Student: What chemical problem does this site on the ChrR-like cupin domain-containing protein from Pseudomonadota pose?

Tutor: Its helices expose greasy side chains, while nearby loops offer charges and backbone groups. A binder must cover the former without stranding the latter away from water. Every structure and binding effect here is computed, not measured.

Student: The target sequence is: MAPAAGVSPPAECAWRFCVNPRHHPASDWLLALGAGTLDEAQAAVVAAHAEWCPDCRAKVDCAEAIGGAMLASLPPSAMSAGAFARFLQRMAAADNLREQGSAAPLNGFAHSGLPLSLAKIVPHGIDVLPWKRLAPGVRGVRLPIHSRHGIQLCLFEAEPGAVFDSHTHGGSEMSLVLRGAYHVNGLRFGPGDSEDSEPGSRHMAVADPEEGCLCVAFIEGANRPDGILARLLQPFKGL

The starting minibinder, our first reference, is: PRTIEQVLSSAHQLVEELVREDDDRALVRLQLILPVLRALARQTGNPEAREFYRAVRDYVREKLRERRRRRRRR

Predicted structure:
């Protein structure tokens, strides 16, 4: 069979090709996801990326294998009743939490086209959420999760070509593109791409001129009325 | 072959050493073993294994939060 002239992939295959992340969370976020040590807002974003990124999912799985090998390489020892009890007492003095809660579901896409970890937070879809206008062509909304330590989970959506910024207020921030794309500093972030920001950084981004952008982000300490994302956390007059 | 009790005892020793070391590498290693501790707690249904897993998890969570706060000082 001789090769034919250029052939575009089918629509279903193009959807899968559009979810091919090129920008990933730093390894420490992936390690913490697997360990179950992220706050709920952080876990939602990092888990959503890992649902759509086989490479990052593999890194999380590999970390578990390494931990198993570390334990298997230790000399066997009989369990000491006193040693185990003493350890529990020391740990109890540091923390009295009795619940668990981490780890989003693995694999697959929700019926809505969202990662499963996000779809469960918005069971009625995103259109019914109490969106607020943040700037011309840009809207945002805080998602209803049980957040601790001032870390919030937000969606924002920008119309094609809209300009928006985000910056940290001394805490960590990570965004994940769900649909469309945005461009910043000559880089394109498309579906599944994540961008983690250093504390105190500021970004001016432009939503893709054809597709716009829908993103989710966790934001720690965003209580300043500077720029677009800060408005999600402050009272606003009018639109 | 190791029994569940031998694995838990070895994990306890390792965790004590890592908590005593209290550096970035120890924190990475604690995070690497947490999924195994979680699996052991689930497989055994043992209350001590579950409490051990939770104690290590909660300790690591707090240490990670402290380190992220320190990075803000750049």
């Amino acid at each position: 069979m001789a090769p034919a002239a250029g052939v575009s992939p089918p629509a279903e295959c193009a959807w899968r090709f559009c979810v091919n992340p090129r920008h990933h969370p730093a390894s420490d976020w992936l390690l913490a996801l697997g360990a179950g040590t992220l706050d709920e807002a952080q876990a939602a974003v990092v888990a959503a990326h890992a649902e759509w990124c086989p490479d990052c999912r593999a890194k999380v799985d590999c970390a578990e294998a390494i931990g198993g090998a570390m334990l298997a390489s230790l000399p066997p020892s009989a369990m000491s009743a006193g040693a185990f009890a003493r350890f529990l007492q020391r740990m109890a003095a540091a923390d009295n939490l009795r619940e668990q809660g981490s780890a989003a579901p693995l694999n697959g896409f929700a019926h809505s086209g969202l990662p499963l970890s996000l779809a469960k937070i918005v069971p009625h879809g995103i259109d019914v959420l109490p969106w607020k206008r943040l700037a011309p062509g840009v809207r945002g909304v805080r998602l209803p999760i049980h957040s601790r330590h001032g870390i919030q989970l937000c969606l924002f959506e920008a119309e094609p070509g809209a300009v928006f910024d985000s910056h940290t207020h001394g805490g960590s921030e990570m965004s994940l593109v769900l649909r469309g794309a945005y461009h910043v500093n000559g880089l394109r972030f498309g579906p599944g791409d994540s961008e983690d920001s250093e504390p105190g950084s500021r970004h001016m981004a432009v939503a893709d001129p054809e597709e716009g952008c829908l993103c989710v982000a966790f934001i720690e300490g965003a209580n300043r009325p500077d720029g677009i994302l800060a408005r999600l956390l402050q009272p606003f007059k009018g639109l | 072959p190791r029994t569940i009790e031998q694995v838990l005892s070895s994990a306890h020793q390792l965790v004590e050493e890592l908590v005593r070391e209290d550096d970035d590498r120890a924190l990475v290693r604690l995070q690497l073993i947490l999924p195994v501790l979680r699996a052991l707690a689930r497989q055994t249904g043992n209350p001590e294994a579950r409490e051990f897993y939770r104690a290590v998890r909660d300790y690591v969570r707090e240490k990670l939060r402290e380190r992220r706060r320190r990075r803000r000082r750049r």

What does the binder change D58→N do?

Tutor: D58 rests against target L97. The variant is predicted to bind far worse and has no reliable pose. That contact doesn't explain why losing a charge matters so much.

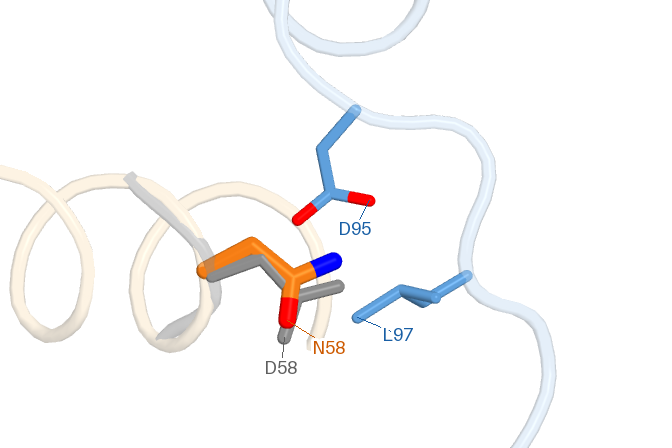
D58→N overlaid on the reference pose near target D95 and L97, with the old side chain gray, the new orange and target residues blue. In every panel, a dashed line is a polar contact in that particular model; the text follows the consensus of the predictions, so the two can differ.

Student: And L32→H?

Tutor: L32 nestles among target L31, A63, I66 and M70. The modelled interface deteriorates sharply, leaving the placement uncertain. A polar ring probably suits this greasy patch poorly.

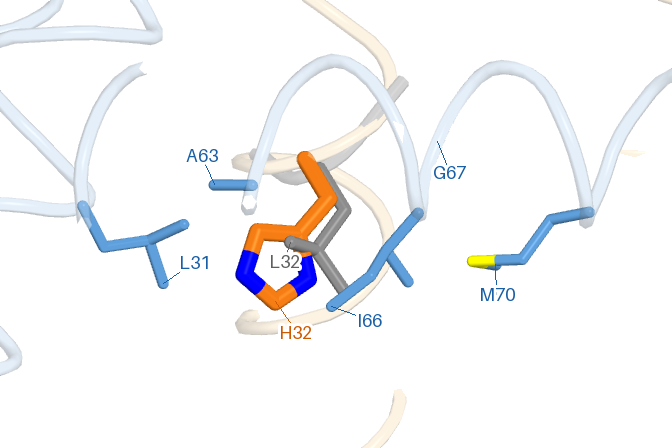
L32→H overlaid on the reference pose by target L31, A63, I66 and M70.

Student: What about R61→K?

Tutor: R61 touches target T37 and hydrogen-bonds to the backbone of target G36. The variant outperforms in silico and becomes the reference. Lysine keeps T37 and trades the hydrogen bond for a salt bridge with target D39, while binder R42 pairs with target E99. Better charge pairing may be the reason.

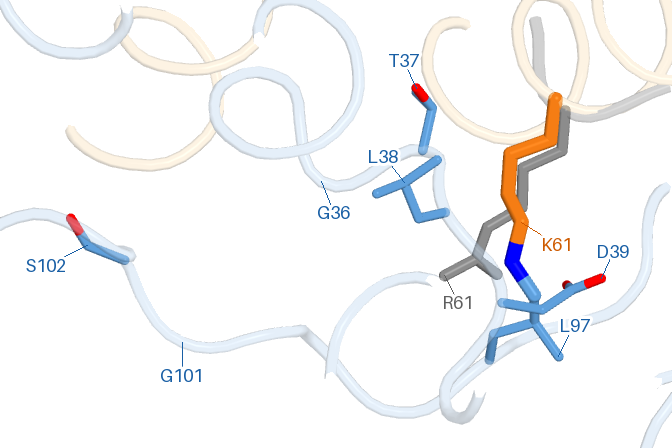
R61→K beside target G36, T37 and D39.

Student: The same swap elsewhere, R72→K?

Tutor: R72 contacts target G171 and P199, bonds to the G170 backbone and pairs with E220. Predicted binding is about the same, so R72 stays. In a shifted pose, lysine touches target G171, S172 and P199 without those polar links, suggesting they are dispensable.

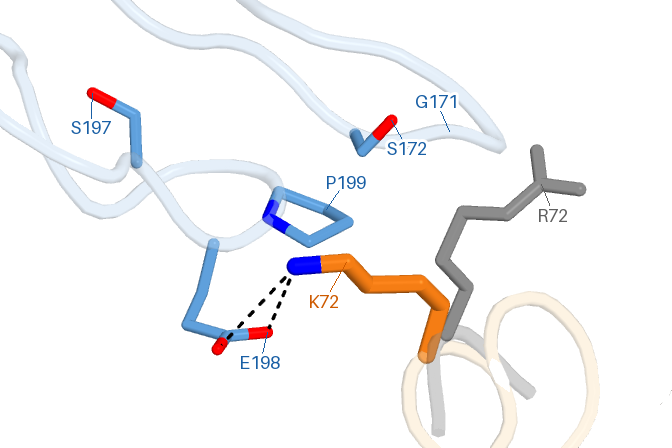
R72→K near target G171, S172 and P199, with the old binder overlaid on the new pose.

Student: How does R38→F fare?

Tutor: R38 hydrogen-bonds to the target backbone at G34 and A35 and pairs with E99. The variant underperforms badly in silico. Phenylalanine finds no lasting partner, presumably because it offers neither hydrogen-bond donors nor charge.

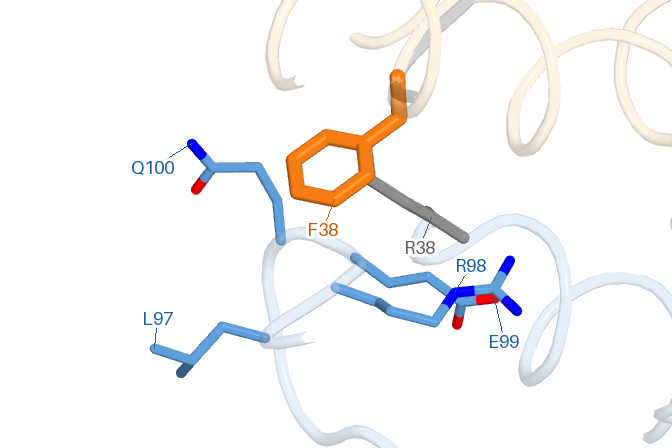
R38→F near target R98 and E99, with the old binder overlaid on the new pose.

Student: Take Q31→R + P35→R + E48→T.

Tutor: Q31 meets target L31 and A35, P35 meets target A35 and E64, and E48 grazes target F84. Predicted binding is far worse, with no dependable pose. The arginines might crowd the interface, but no change can be blamed individually.

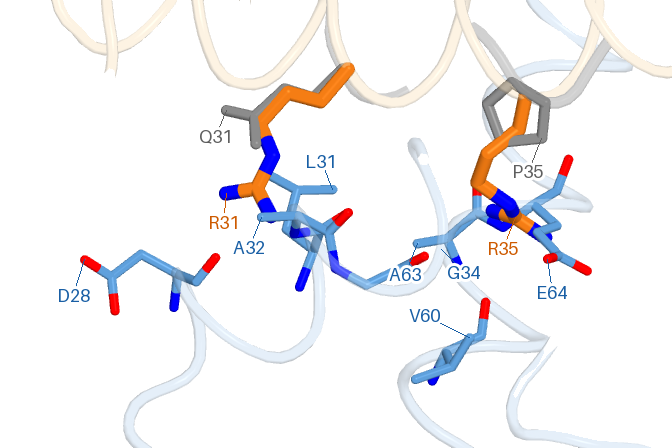
Q31→R and P35→R overlaid on the reference pose near target L31 and E64.

Student: What happens with L32→M?

Tutor: Leucine spans target L31, A63, I66 and M70. The modelled interface deteriorates greatly. Methionine retains only I66 and M70, the pose moves, and binder S9 loses hydrogen bonds to target S77 and A78. Shape seems to matter as well as greasiness.

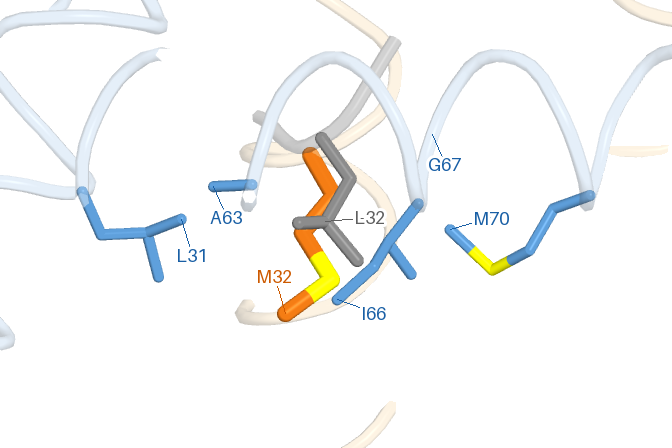
L32→M among target L31, A63, I66 and M70.

Student: And Q31→F + L32→V + R68→Y?

Tutor: Q31 and L32 flank target L31, and R68 leans on target W29. This variant is predicted to bind far worse and cannot be placed reliably. Valine may underfill leucine's patch, though the effects are inseparable.

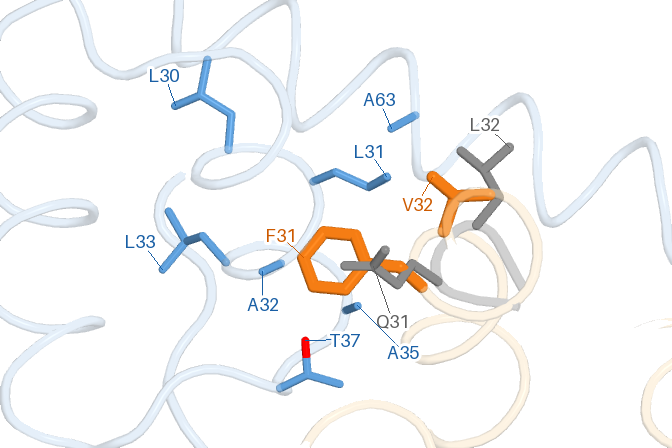
L32→V and Q31→F overlaid on the reference pose near target L31, A35 and A63.

Student: What of R54→G?

Tutor: R54, in the third helix, only brushes target N96. The variant underperforms severely in silico, with no trustworthy pose. So slight a contact explains little; glycine's flexibility may weaken the helix.

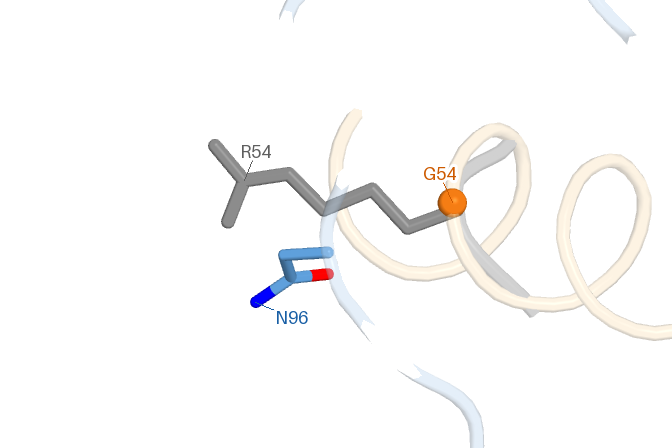
R54→G overlaid on the reference pose near target N96.

Student: How about H12→M?

Tutor: H12, in the first helix, touches target A83, F84 and F87 and bonds to A83's backbone. The modelled interface improves greatly, making this the reference. Methionine gives up the hydrogen bond but keeps those neighbours and reaches target M79. A flexible nonpolar chain probably fits this cluster better. Elsewhere, binder R54 now pairs with target E99.

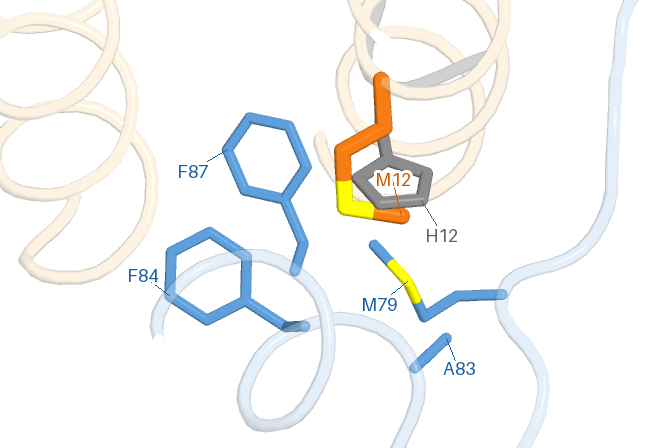
H12→M among target M79, A83, F84 and F87.

Student: Then R54→L?

Tutor: This replaces the partner of target E99. Predicted binding is essentially level, and the reference stands. Leucine makes no persistent contact, so the salt bridge looks optional. Unlike glycine, leucine favors helices, which could explain the difference.

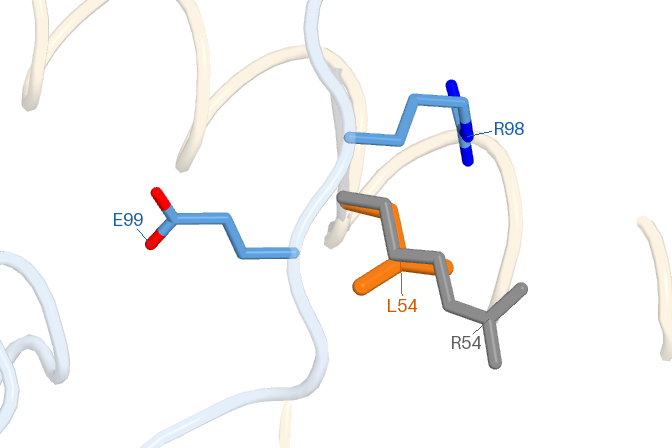
R54→L near target R98 and E99.

Student: What does L32→Y do?

Tutor: Leucine again starts against target L31, A63, I66 and M70. The variant is predicted to bind worse. Tyrosine loses M70, and nearby binder V28 and Q31 also shed contacts, perhaps displaced by the bulky ring.

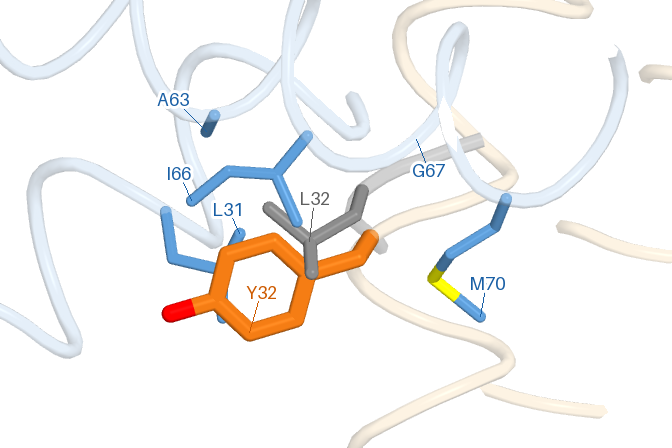
L32→Y among target L31, A63, I66 and M70.

Student: And Q31→N?

Tutor: Q31 lies against target L31 and A35. The modelled interface deteriorates markedly. Yet the shorter asparagine keeps both and adds a hydrogen bond to target T37. Binder R54 loses its salt bridge, but that seemed optional, so the contacts leave this unexplained.

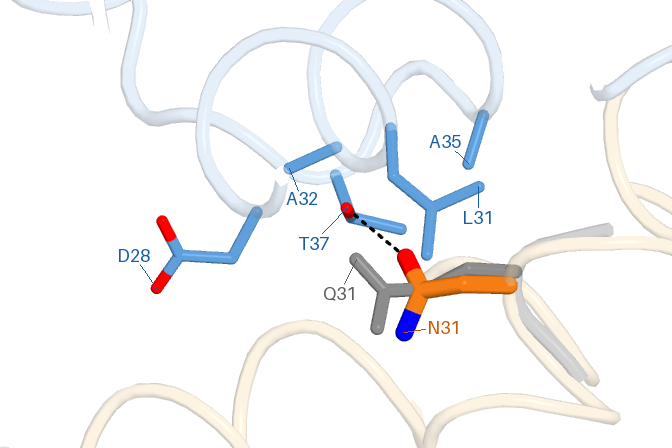
Q31→N beside target L31, A35 and T37.

Student: What about R20→P?

Tutor: R20, in the first helix, has no lasting target contact. The variant performs about equally in silico and isn't kept. Proline makes none either. It often disrupts helices, but may be tolerated here because it sits near this helix's end.

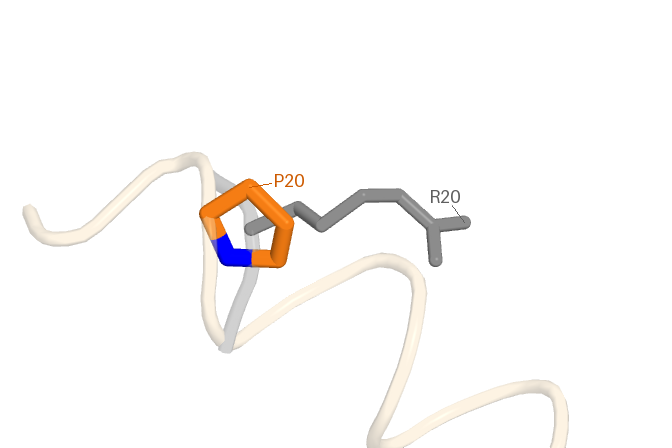
R20→P, with no target residue close enough to draw.

Student: Consider E16→D + R29→Y + I33→S.

Tutor: E16 touches target F87 and pairs with R90, R29 touches target M70, and I33 covers target M70 and L71. Predicted binding is much worse. Aspartate and tyrosine keep their predecessors' partners, but serine and binder L32 both lose M70. Reduced nonpolar coverage is a plausible cause, though no change is isolated.

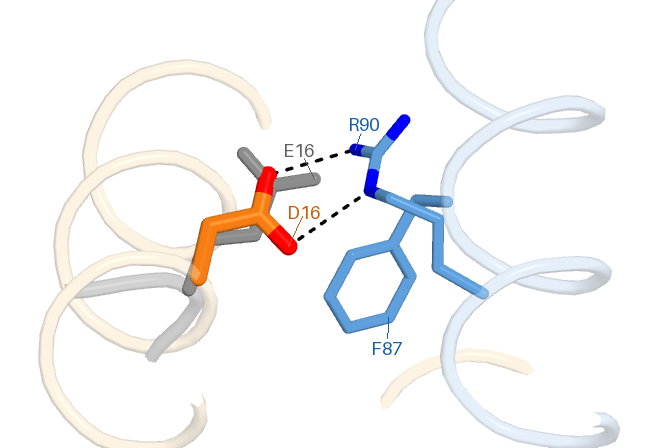
E16→D beside target F87 and R90.

Student: And P35→A + V36→A + R54→L?

Tutor: P35 meets target A35 and E64, V36 meets target G67, G68 and L71, and R54 pairs with target E99. The variant outperforms in silico and becomes the reference. The alanine at 35 keeps E64, the one at 36 keeps G67, and L54 has no steady partner. Binder L37 gains target L71, and binder Q31 bonds to target T37. Since R54→L alone made little difference, the alanines probably help, perhaps by regularizing the second helix and letting it settle closer. Their shares can't be separated.

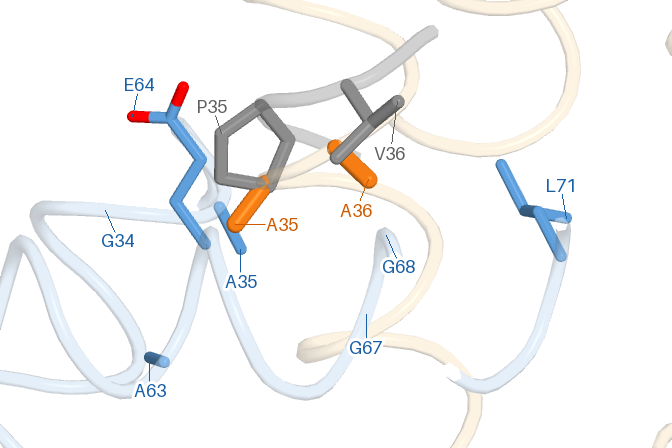
V36→A and P35→A facing target A35, E64, G67 and L71.

Student: Which design is best overall?

Tutor: That one, carrying H12→M + P35→A + V36→A + R54→L + R61→K. It is predicted to bind far better than the start, with a confidently modelled interface.

Its sequence is: PRTIEQVLSSAMQLVEELVREDDDRALVRLQLILAALRALARQTGNPEAREFYLAVRDYVKEKLRERRRRRRRR

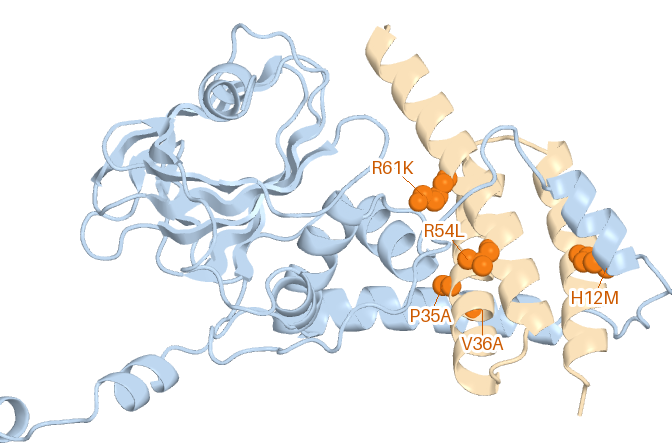
The whole final complex, with the target pale blue, the binder pale orange and side chains that differ from the start as orange spheres.

Student: So what does this target want from a binder?

Tutor: The predictions favor well-fitted nonpolar side chains on two patches: methionine at binder position 12 against target M79, A83 and F87, and leucine at 32 against target L31, A63, I66 and M70. Between them, binder R2, S9, S10 and Q13 hydrogen-bond along the target's L71–A78 stretch, though no variant changes them.

They also favor glutamine at binder 31, alanines together at 35 and 36, arginine at 38 for bonding to target backbone, aspartate at 58 and lysine at 61, although K61's salt bridge is absent from the final model. Binder positions 20 and 72 look more forgiving.

They disfavor rings or methionine at 32, phenylalanine at 38, glycine at 54, and even the modest step to asparagine at 31 or 58.